Arg21, Arg53 and Arg78 give this target site a strong positive character, and His24, His28, His29 and His90 add polar rings that can become charged. Between them lie greasy patches formed by Val56, Val76, Leu80, Phe85 and Leu87, while Glu20 and Glu54 contribute negative charge. A binder therefore has to answer charge with charge, cover the greasy surface, and avoid burying polar groups without partners.

The target was the Phage-Barnase-EndoU-ColicinE5/D-RelE like nuclease 3 domain-containing protein from the DPANN group, possibly as a single domain. Structures and outcomes alike were computed, and nothing here was measured in the laboratory.

Target sequence: MGIIFEVIDKINRKIHLSMERWSHIRQHHPNVEYSEEVRETLLHPDKIIMDEREGVENCFKYFKHKNQKSRFLKVVVRFLNTNGFVLSAHFVRDIR

The binder was a nanobody, numbered sequentially along the chain shown.

Starting nanobody sequence: QVQLQESGGGLVQPGGSLRLSCAASGSIFSDGDFGWYRQDPGKGRELVALILAEGITNYAGSVKGRFTISRDNAKNTVYLEMSSLKPEDTAVYYCNAFFENESSELEEFWGQGTQVTVSS

In silico complex, binder last:
Amino acid sequence: MGIIFEVIDKINRKIHLSMERWSHIRQHHPNVEYSEEVRETLLHPDKIIMDEREGVENCFKYFKHKNQKSRFLKVVVRFLNTNGFVLSAHFVRDIR
Amino acid sequence: QVQLQESGGGLVQPGGSLRLSCAASGSIFSDGDFGWYRQDPGKGRELVALILAEGITNYAGSVKGRFTISRDNAKNTVYLEMSSLKPEDTAVYYCNAFFENESSELEEFWGQGTQVTVSS
């Protein structure tokens, strides 16, 4: 089981993206072309919104150069204590 | 419709063991991420164990070393094996699942809960 990355967010939580999870994202959301888009969103989000679902946070980042109308990457992270696990990532038109 | 059904709760003495089961629909099981939450009366829910579809596990510090989460894909069932149980572990235990559907939307599902009581 391989790791694509681990990053430390602004409040010192470790967030993981596995190779298997990245494959899942690619299968469901092929316009998320690079795992670096996910990494950048976690490190430098434009906004973080707490999800109504407990322990879930949504990180958003705008990608100006994407050739598409949906240019905000939404990265969904499920936390247990100070460990976060990326569940999914996909592009949306606006932050909601 | 997706359903999660917990079982295995009960009354146990301190130091005892229990195994909780969470039976899930087949399609959500293979791609689903599962967790066990617990809730005391008058407190919020606490996530105590997590198992991702790819098999990654994580635990709350209060249960690490005593609880083990596992999944059996052949039976579409997630387990929580609890050992060295303490009165503080008394709670209703809920199975939870996240699943990305055919429309690529992330959905959350909950079971109805099973009571665990640790008392002399």

In the starting model, binder Asp33 in CDR1 formed a salt bridge with target Arg21. In CDR2, Glu54 paired with the same arginine and hydrogen-bonded to Ser18, while Leu50, Leu52, Ile56 and Asn58 covered Phe85, with Leu50 also touching Arg78 and Asn58 touching Leu80. In CDR3, Phe98 lay across Arg53, Val56, Arg78 and Leu87, Glu100 hydrogen-bonded to His24, His29 and Ser88, and Leu106 covered Val76 and Leu87.

The first variant carried Leu50Glu/Phe98Met/Ser104Leu. It was predicted to destabilize the complex strongly, and the starting design was kept. Leu50 had rested on Arg78 and Phe85, Phe98 had spanned its four-residue patch, and Ser104 had hydrogen-bonded to His28. The model no longer placed the variant reliably, so its new contacts cannot be read. A charged Glu50 beside Phe85 may have been costly, but the three substitutions were not separated.

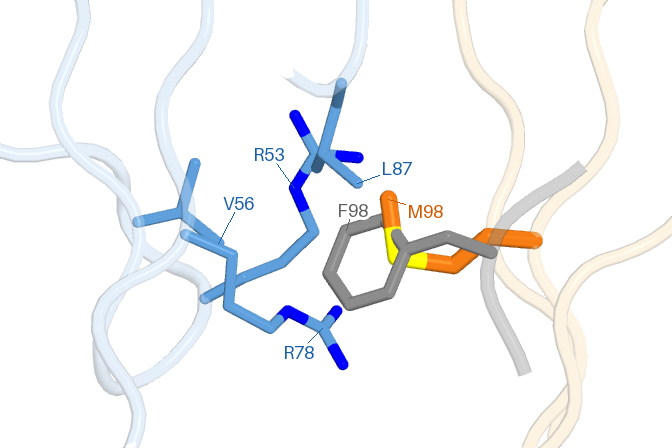
Close-up of Phe98Met with target residues Arg53, Val56, Arg78 and Leu87; the old side chain is gray, the new one orange and the target blue. Here and below, any dashes link polar atoms that lie close in one sampled model; the text follows the consensus of the predictions, so the two can differ.

Ala53Leu/Asn58Glu/Phe98Leu came next. The modelled interface improved, and all three substitutions entered the working design. In CDR2, Leu53 lay against Arg21 and His24, where Ala53 had only grazed Arg21. Glu58 stayed against Leu80 and Phe85 and added hydrogen bonds to Asn81 and Asn83. Leu98 kept only Arg78 from the broader patch under Phe98, and Glu100 lost its hydrogen bond to His24. The new polar pairing at Glu58 probably helped, although the gain belongs to the set.

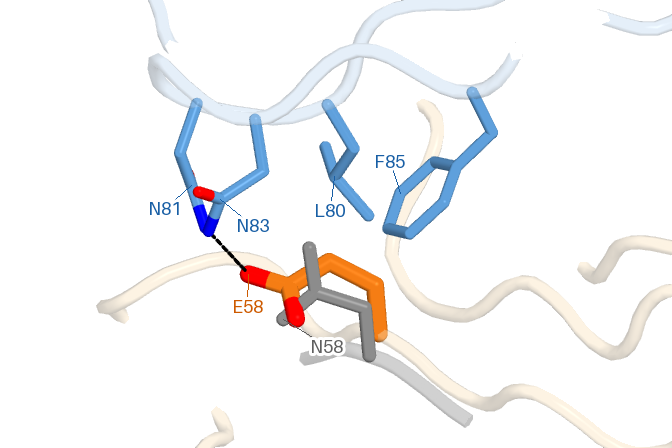
Close-up of Asn58Glu with target residues Leu80, Asn81, Asn83 and Phe85.

Asp31Glu/Phe99Val was then applied to CDR1 and CDR3. This variant was more likely to bind, by the model, and both substitutions were carried forward. Residue 31 had brushed His24; as glutamate it brushed His28 as well. Residue 99 had no steady target contact before or after. Elsewhere, Asn96 regained a hydrogen bond to Arg78, while Leu53 loosened against Arg21. These small shifts do not clearly explain the improvement.

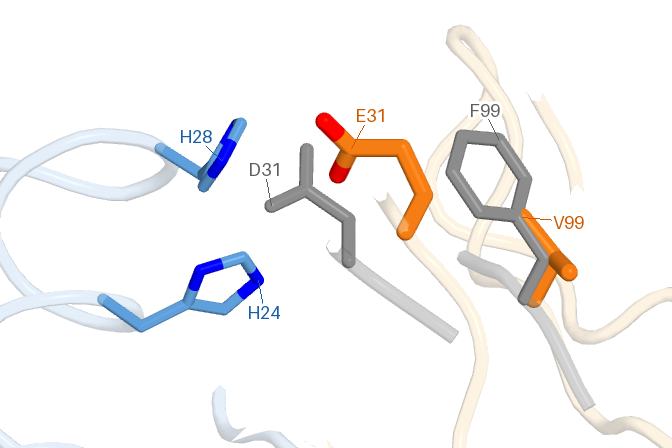
Close-up of Asp31Glu and Phe99Val with target residues His24 and His28.

The following variant combined Asp33Leu/Leu50Val. It was predicted to destabilize the complex by a large margin, leaving the working design unchanged. Asp33 exchanged its salt bridge with Arg21 for a greasy contact with Leu87. Val50 kept Leu80 and gained Phe85 but left Arg78. The salt bridge from Glu54 to Arg21 disappeared too. Leucine carries no charge to pair with arginine, which probably contributed, though the effect of Val50 was not isolated.

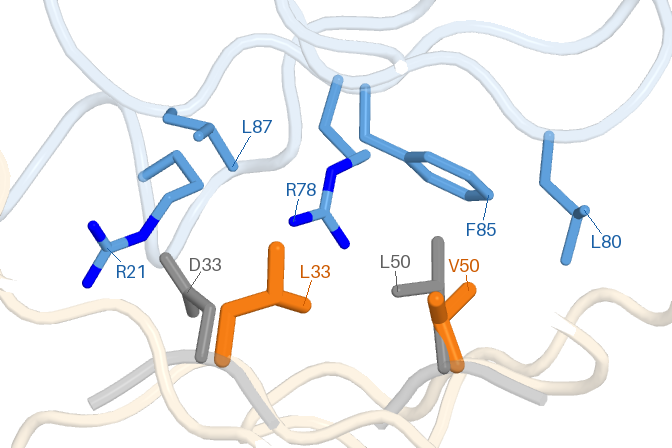
Close-up of Leu50Val and Asp33Leu with target residues Arg21, Arg78, Leu80, Phe85 and Leu87.

In Leu50Pro/Gly55Arg/Leu106Phe, two substitutions fell in CDR2 and one in CDR3. The modelled interface deteriorated greatly, and none was kept. Pro50 held on to Leu80 but lost Arg78, and Arg55 found no steady partner. Phe106 retained its backbone hydrogen bond to Arg53 and its contact with Val76, and it added Leu87 and Ser88. Yet Leu47 left Leu80, and both Asn96 and Leu98 left Arg78. Rigid proline may have disturbed CDR2, but the contacts do not settle the cause.

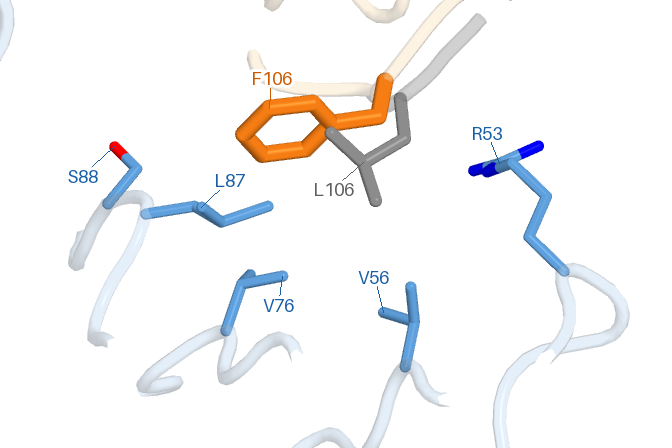
Close-up of Leu106Phe with target residues Arg53, Val56, Val76, Leu87 and Ser88.

Leu53Asp/Leu106Thr was much less likely to bind, by the model, and the working design stood. Leu53 had touched Arg21 and His24 only lightly. Leu106 had covered Val76 while its backbone hydrogen-bonded to Arg53. No reliable placement remained from which to read the replacements. Threonine is smaller and more polar than leucine, so it was probably a poorer match for Val76; what Asp53 contributed is unknown.

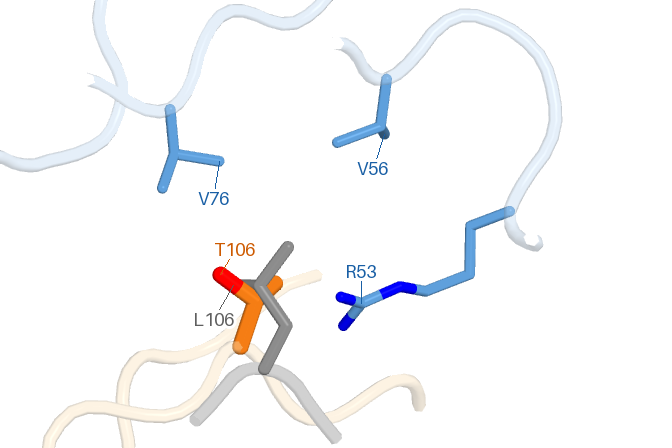
Close-up of Leu106Thr with target residues Arg53, Val56 and Val76.

Leu53Asn was next paired with Leu98Pro. The pair was predicted to destabilize the complex severely, and neither substitution was adopted. Before the change, Leu53 grazed Arg21 and His24, while Leu98 in CDR3 rested on Arg53 and Arg78. Afterward the model gave no dependable position for the binder. Proline restricts the backbone and may have upset the CDR3 loop, but Asn53 changed at the same time.

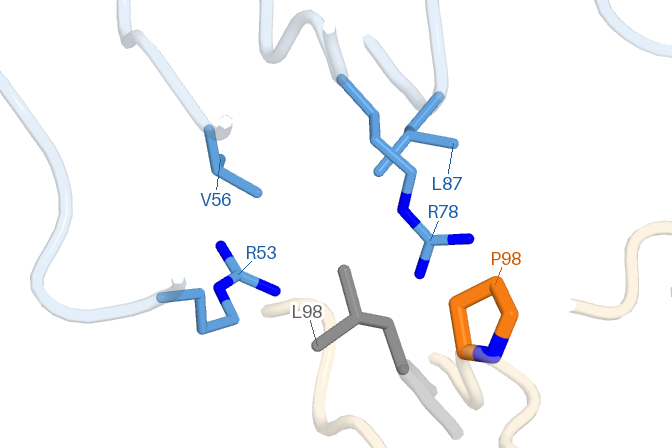
Close-up of Leu98Pro with target residues Arg53, Val56, Arg78 and Leu87.

The variant Asp33Ala/Glu54Trp altered both acidic partners of Arg21. Its modelled interface deteriorated sharply, and the working design was retained. Ala33 kept only a backbone hydrogen bond, to Arg78. Trp54 lay against Met1, Met19 and Glu20, giving up the hydrogen bond to Ser18 and the salt bridge to Arg21. New contacts from Leu53, Glu100 and Leu106 did not offset this in the prediction. The likely reason is that Arg21 had lost both of its opposite charges.

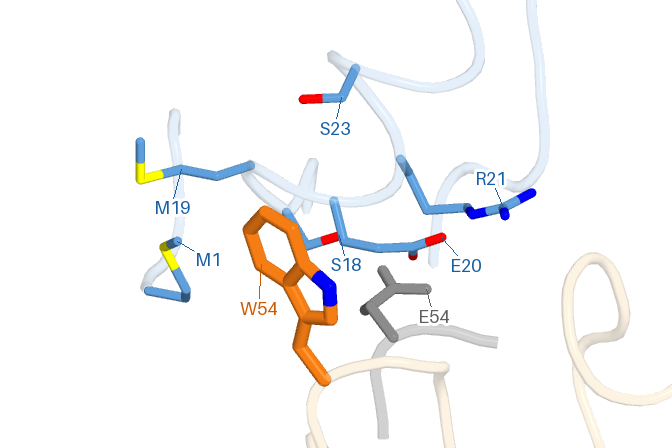
Close-up of Glu54Trp with target residues Met1, Ser18, Met19, Glu20, Arg21 and Ser23.

Leu53Tyr/Ile56Gly/Leu98Tyr was far less likely to bind, by the model, and was set aside. Tyr53 made fuller contact with Arg21 and His24, and Tyr98 reached Val56 as well as Arg53 and Arg78. Ile56, however, had covered Met1 and Phe85, whereas Gly56 only skimmed Met1. Glycine has no side chain with which to cover Phe85, a plausible part of the loss. The two tyrosines cannot be cleared or blamed, and their added contacts did not bring a better prediction.

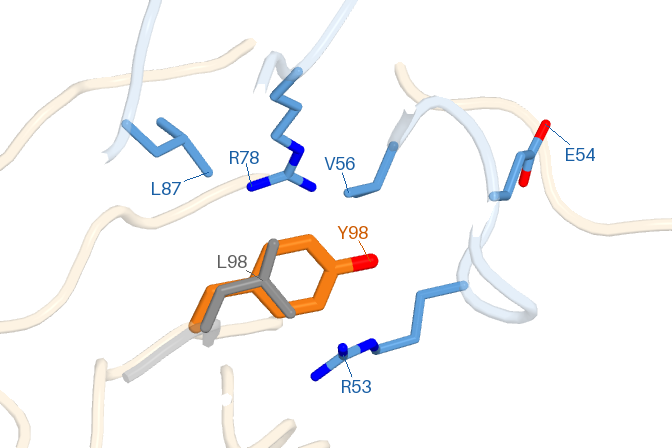
Close-up of Leu98Tyr with target residues Arg53, Glu54, Val56, Arg78 and Leu87.

Asp33Tyr/Glu54Leu/Glu108Trp replaced three acidic residues. The complex was predicted to be strongly destabilized, so the working design did not change. Asp33 and Glu54 had both paired with Arg21, and Glu108, in CDR3, had lain along Arg53. The model found no trustworthy arrangement for the new side chains. Removing so much negative charge from an arginine-rich site probably hurt, though the three positions cannot be ranked.

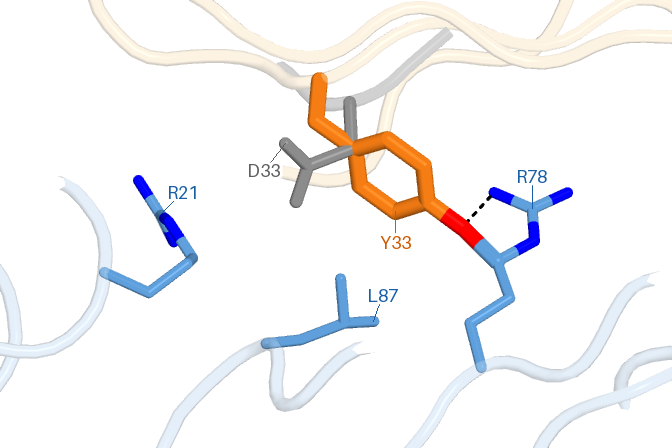
Close-up of Asp33Tyr with target residues Arg21, Arg78 and Leu87.

With Glu31Gly/Glu54Gln/Asn96Ser, the modelled interface deteriorated by a wide margin, and the working design was kept. Gln54 still hydrogen-bonded to Ser18, touched Glu20 and formed a hydrogen bond to Arg21, but the salt bridge was gone. Gly31 lost the faint contact with His24 and His28, and Ser96 lost the hydrogen bond to Arg78. Neutral glutamine cannot replace glutamate's charge, which may account for part of the drop.

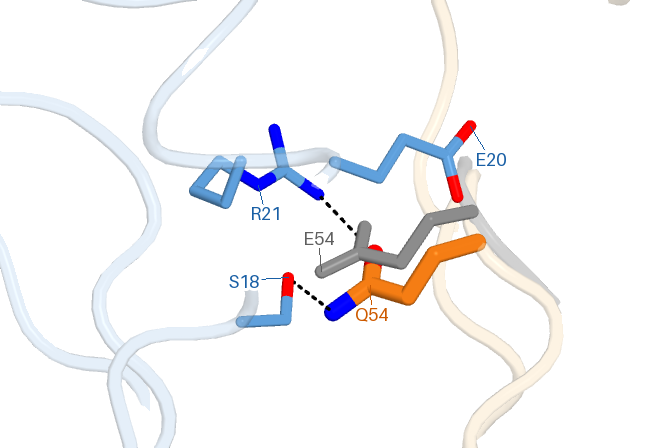
Close-up of Glu54Gln with target residues Ser18, Glu20 and Arg21.

Ser30Asp/Leu53Ala/Glu108Asp left the prediction essentially level, and the substitutions were not carried forward. Asp108 kept its contact with Arg53 and formed a salt bridge there. Ala53 grazed Arg21 alone, and Asp30 met nothing steadily. The hydrogen bond from Asn96 to Arg78 was lost, while Glu100 regained one to His24. The charge pairing at Asp108 may have been balanced by losses elsewhere.

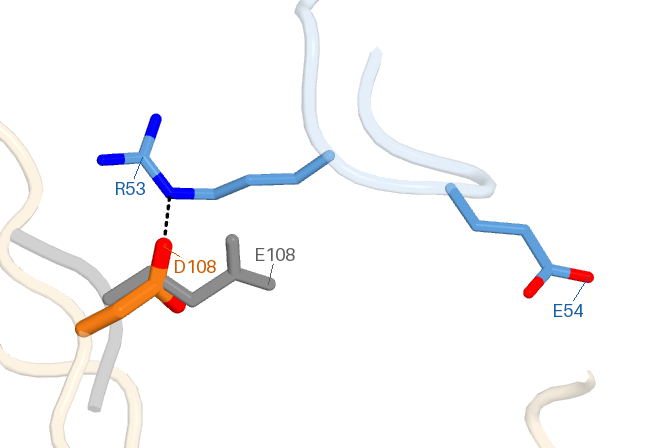
Close-up of Glu108Asp with target residues Arg53 and Glu54.

Ser30Asp and Glu108Asp appeared again, now with Gly32Leu instead of a change at Leu53. This variant was predicted to stabilize the complex, and Ser30Asp/Gly32Leu/Glu108Asp joined the working design. Asp108 again formed the salt bridge with Arg53, and Leu53 settled against Arg21. Neither Asp30 nor Leu32 touched the target steadily. Compared with the preceding variant, either Leu32 helped or keeping Leu53 did; the contacts do not decide between them.

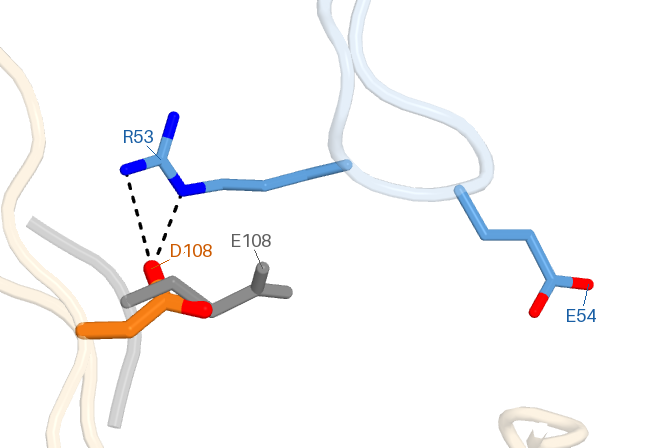
Close-up of Glu108Asp, in the variant with Gly32Leu, with target residues Arg53 and Glu54.

Ser104Val/Leu106Ile/Asp108Asn changed three CDR3 positions. It was much less likely to bind, by the model, and the working design stayed in place. Val104 touched His29 as well as His90. Ile106 held Val76 but lost the backbone hydrogen bond to Arg53, and Asn108 exchanged its salt bridge with Arg53 for a hydrogen bond to Glu54. Neutral asparagine cannot form that salt bridge, a likely contributor among three simultaneous changes.

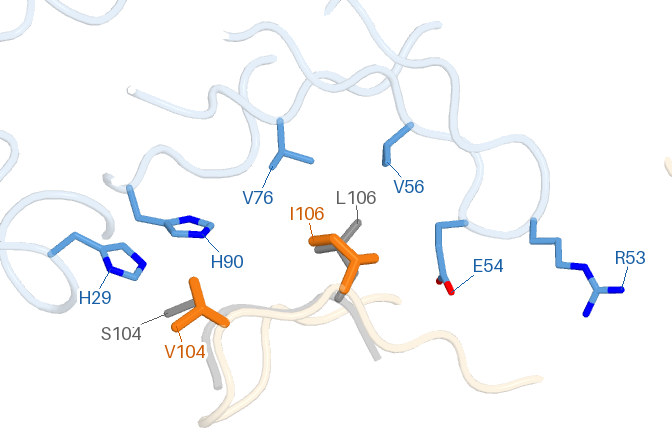
Close-up of Leu106Ile and Ser104Val with target residues His29, Arg53, Glu54, Val56, Val76 and His90.

Glu58Phe/Leu98Trp/Glu100Thr was predicted to destabilize the complex heavily, and nothing was carried forward. Phe58 covered Leu80, Asn83 and Phe85 but gave up the hydrogen bonds to Asn81 and Asn83. Thr100 lost those to His29 and Ser88. Trp98 rested on Arg78, and Ser104 formed new hydrogen bonds to Lys74, through its backbone, and to Ser88. Phenylalanine's side chain cannot hydrogen-bond to the asparagines as glutamate's did, which probably mattered, although Thr100 and Trp98 may also have done harm.

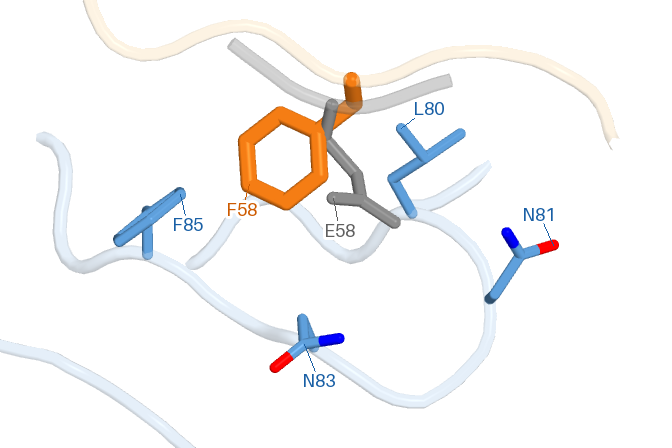
Close-up of Glu58Phe with target residues Leu80, Asn81, Asn83 and Phe85.

For Leu53Met/Ser104Asn, the model saw no meaningful change, and the working design was kept. Met53 stayed against Arg21 and His24 and reached Glu20. Asn104 touched His29 along with His90, while Glu100 lost its packing against His29. Methionine is greasy and close to leucine in size, which fits the level result.

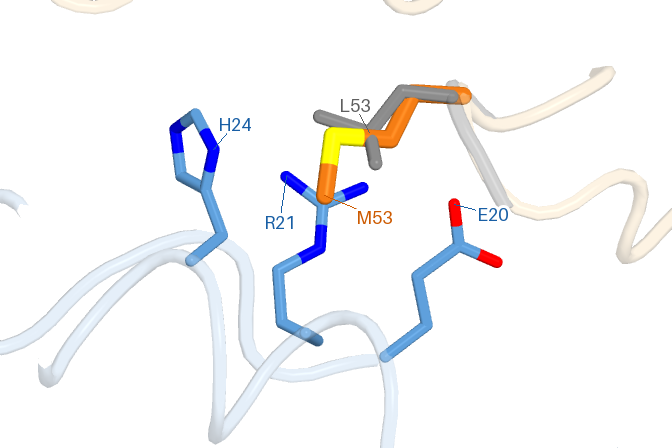
Close-up of Leu53Met with target residues Glu20, Arg21 and His24.

The modelled interface deteriorated plainly, though not drastically, with Leu32Ile/Glu58Gly/Glu107Asp, and the working design remained. Gly58 skimmed Leu80 and lost Phe85 together with the hydrogen bonds to Asn81 and Asn83. Residue 32 still had no steady contact, and residue 107 still only brushed Arg53. Glu105 gained a salt bridge with Lys74. Loss of the whole side chain at position 58 is the likeliest explanation, but it was not tested alone.

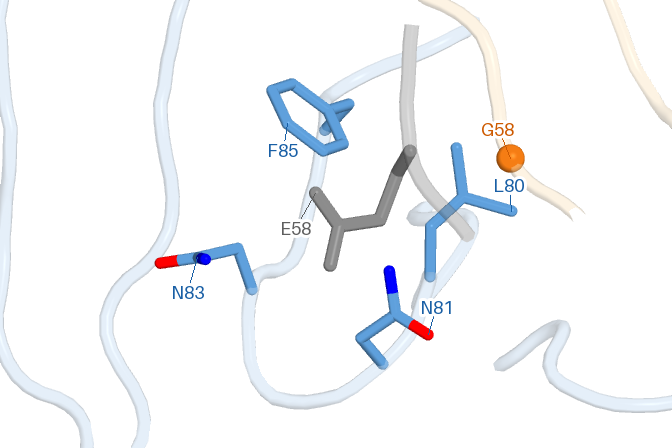
Close-up of Glu58Gly with target residues Leu80, Asn81, Asn83 and Phe85.

Glu31Ile/Gly55Met/Ser104Trp was far less likely to bind, by the model, and was not adopted. Trp104 lay on His29 and His90, but Ile31 and Met55 made no steady contact. Asp33 switched its salt bridge from Arg21 to Arg78, Glu58 lost its hydrogen bond to Asn83, and the backbone of Tyr59 lost one to Asn81. Bulky tryptophan may have shifted the binder, though the other two substitutions could have contributed.

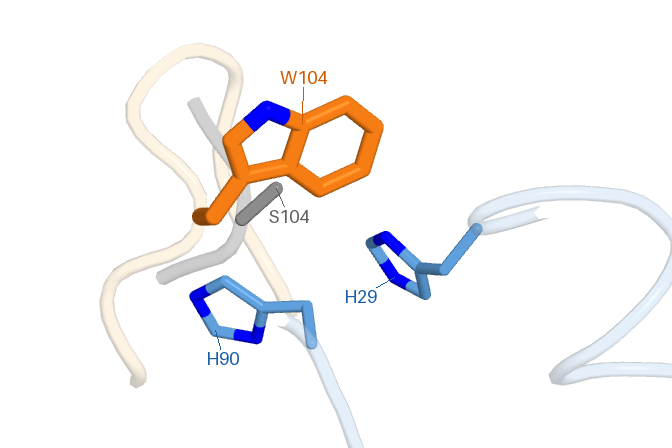
Close-up of Ser104Trp with target residues His29 and His90.

The best design overall was therefore the one established with Ser30Asp/Gly32Leu/Glu108Asp. Relative to the start it also carried Asp31Glu, Ala53Leu, Asn58Glu, Phe98Leu and Phe99Val, and it was predicted to form a far better complex.

Best nanobody sequence: QVQLQESGGGLVQPGGSLRLSCAASGSIFDELDFGWYRQDPGKGRELVALILLEGITEYAGSVKGRFTISRDNAKNTVYLEMSSLKPEDTAVYYCNALVENESSELEDFWGQGTQVTVSS

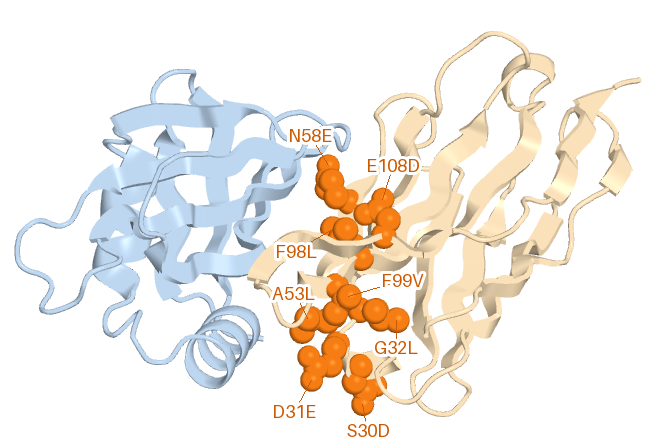
The whole final complex, with the target pale blue, the binder pale orange and the side chains that differ from the start shown as orange spheres.

For this target, the predictions favored acidic side chains facing the arginines. Asp33 and Glu54 shared Arg21, and every variant that neutralized either one fell far behind, always with other changes present. At position 108, aspartate formed a salt bridge with Arg53 and appeared in one level and one improved variant; tryptophan and asparagine there came with large losses. Position 58 favored glutamate, which combined contact with Leu80 and Phe85 with hydrogen bonds to Asn81 and Asn83. Phenylalanine and glycine both gave up those bonds, in variants that scored lower. Glu100 is also worth keeping for its hydrogen bonds to His29 and Ser88, on the thinner evidence of one combined variant.

The greasy contacts called for fit as well as greasiness. Leucine was the safest choice at position 50, against Arg78 and Leu80, and at position 106, against Val76; every replacement tried at either came with a large predicted loss. Ile56 is best kept over Met1 and Phe85, though only glycine was tested there. Position 53 was more forgiving: leucine, methionine and perhaps alanine were compatible with good predictions, whereas aspartate, asparagine and tyrosine appeared only in much weaker variants. Leucine is the sensible default at position 98, with proline and large aromatic rings best avoided. Small polar residues suited position 104 near His90, where serine and asparagine were comparable and leucine, valine and tryptophan accompanied large losses. The gains that came with changes at positions 30, 31, 32 and 99 are worth keeping, but their contacts do not show why. Because substitutions were nearly always combined, these preferences are best treated as starting points for single-change tests.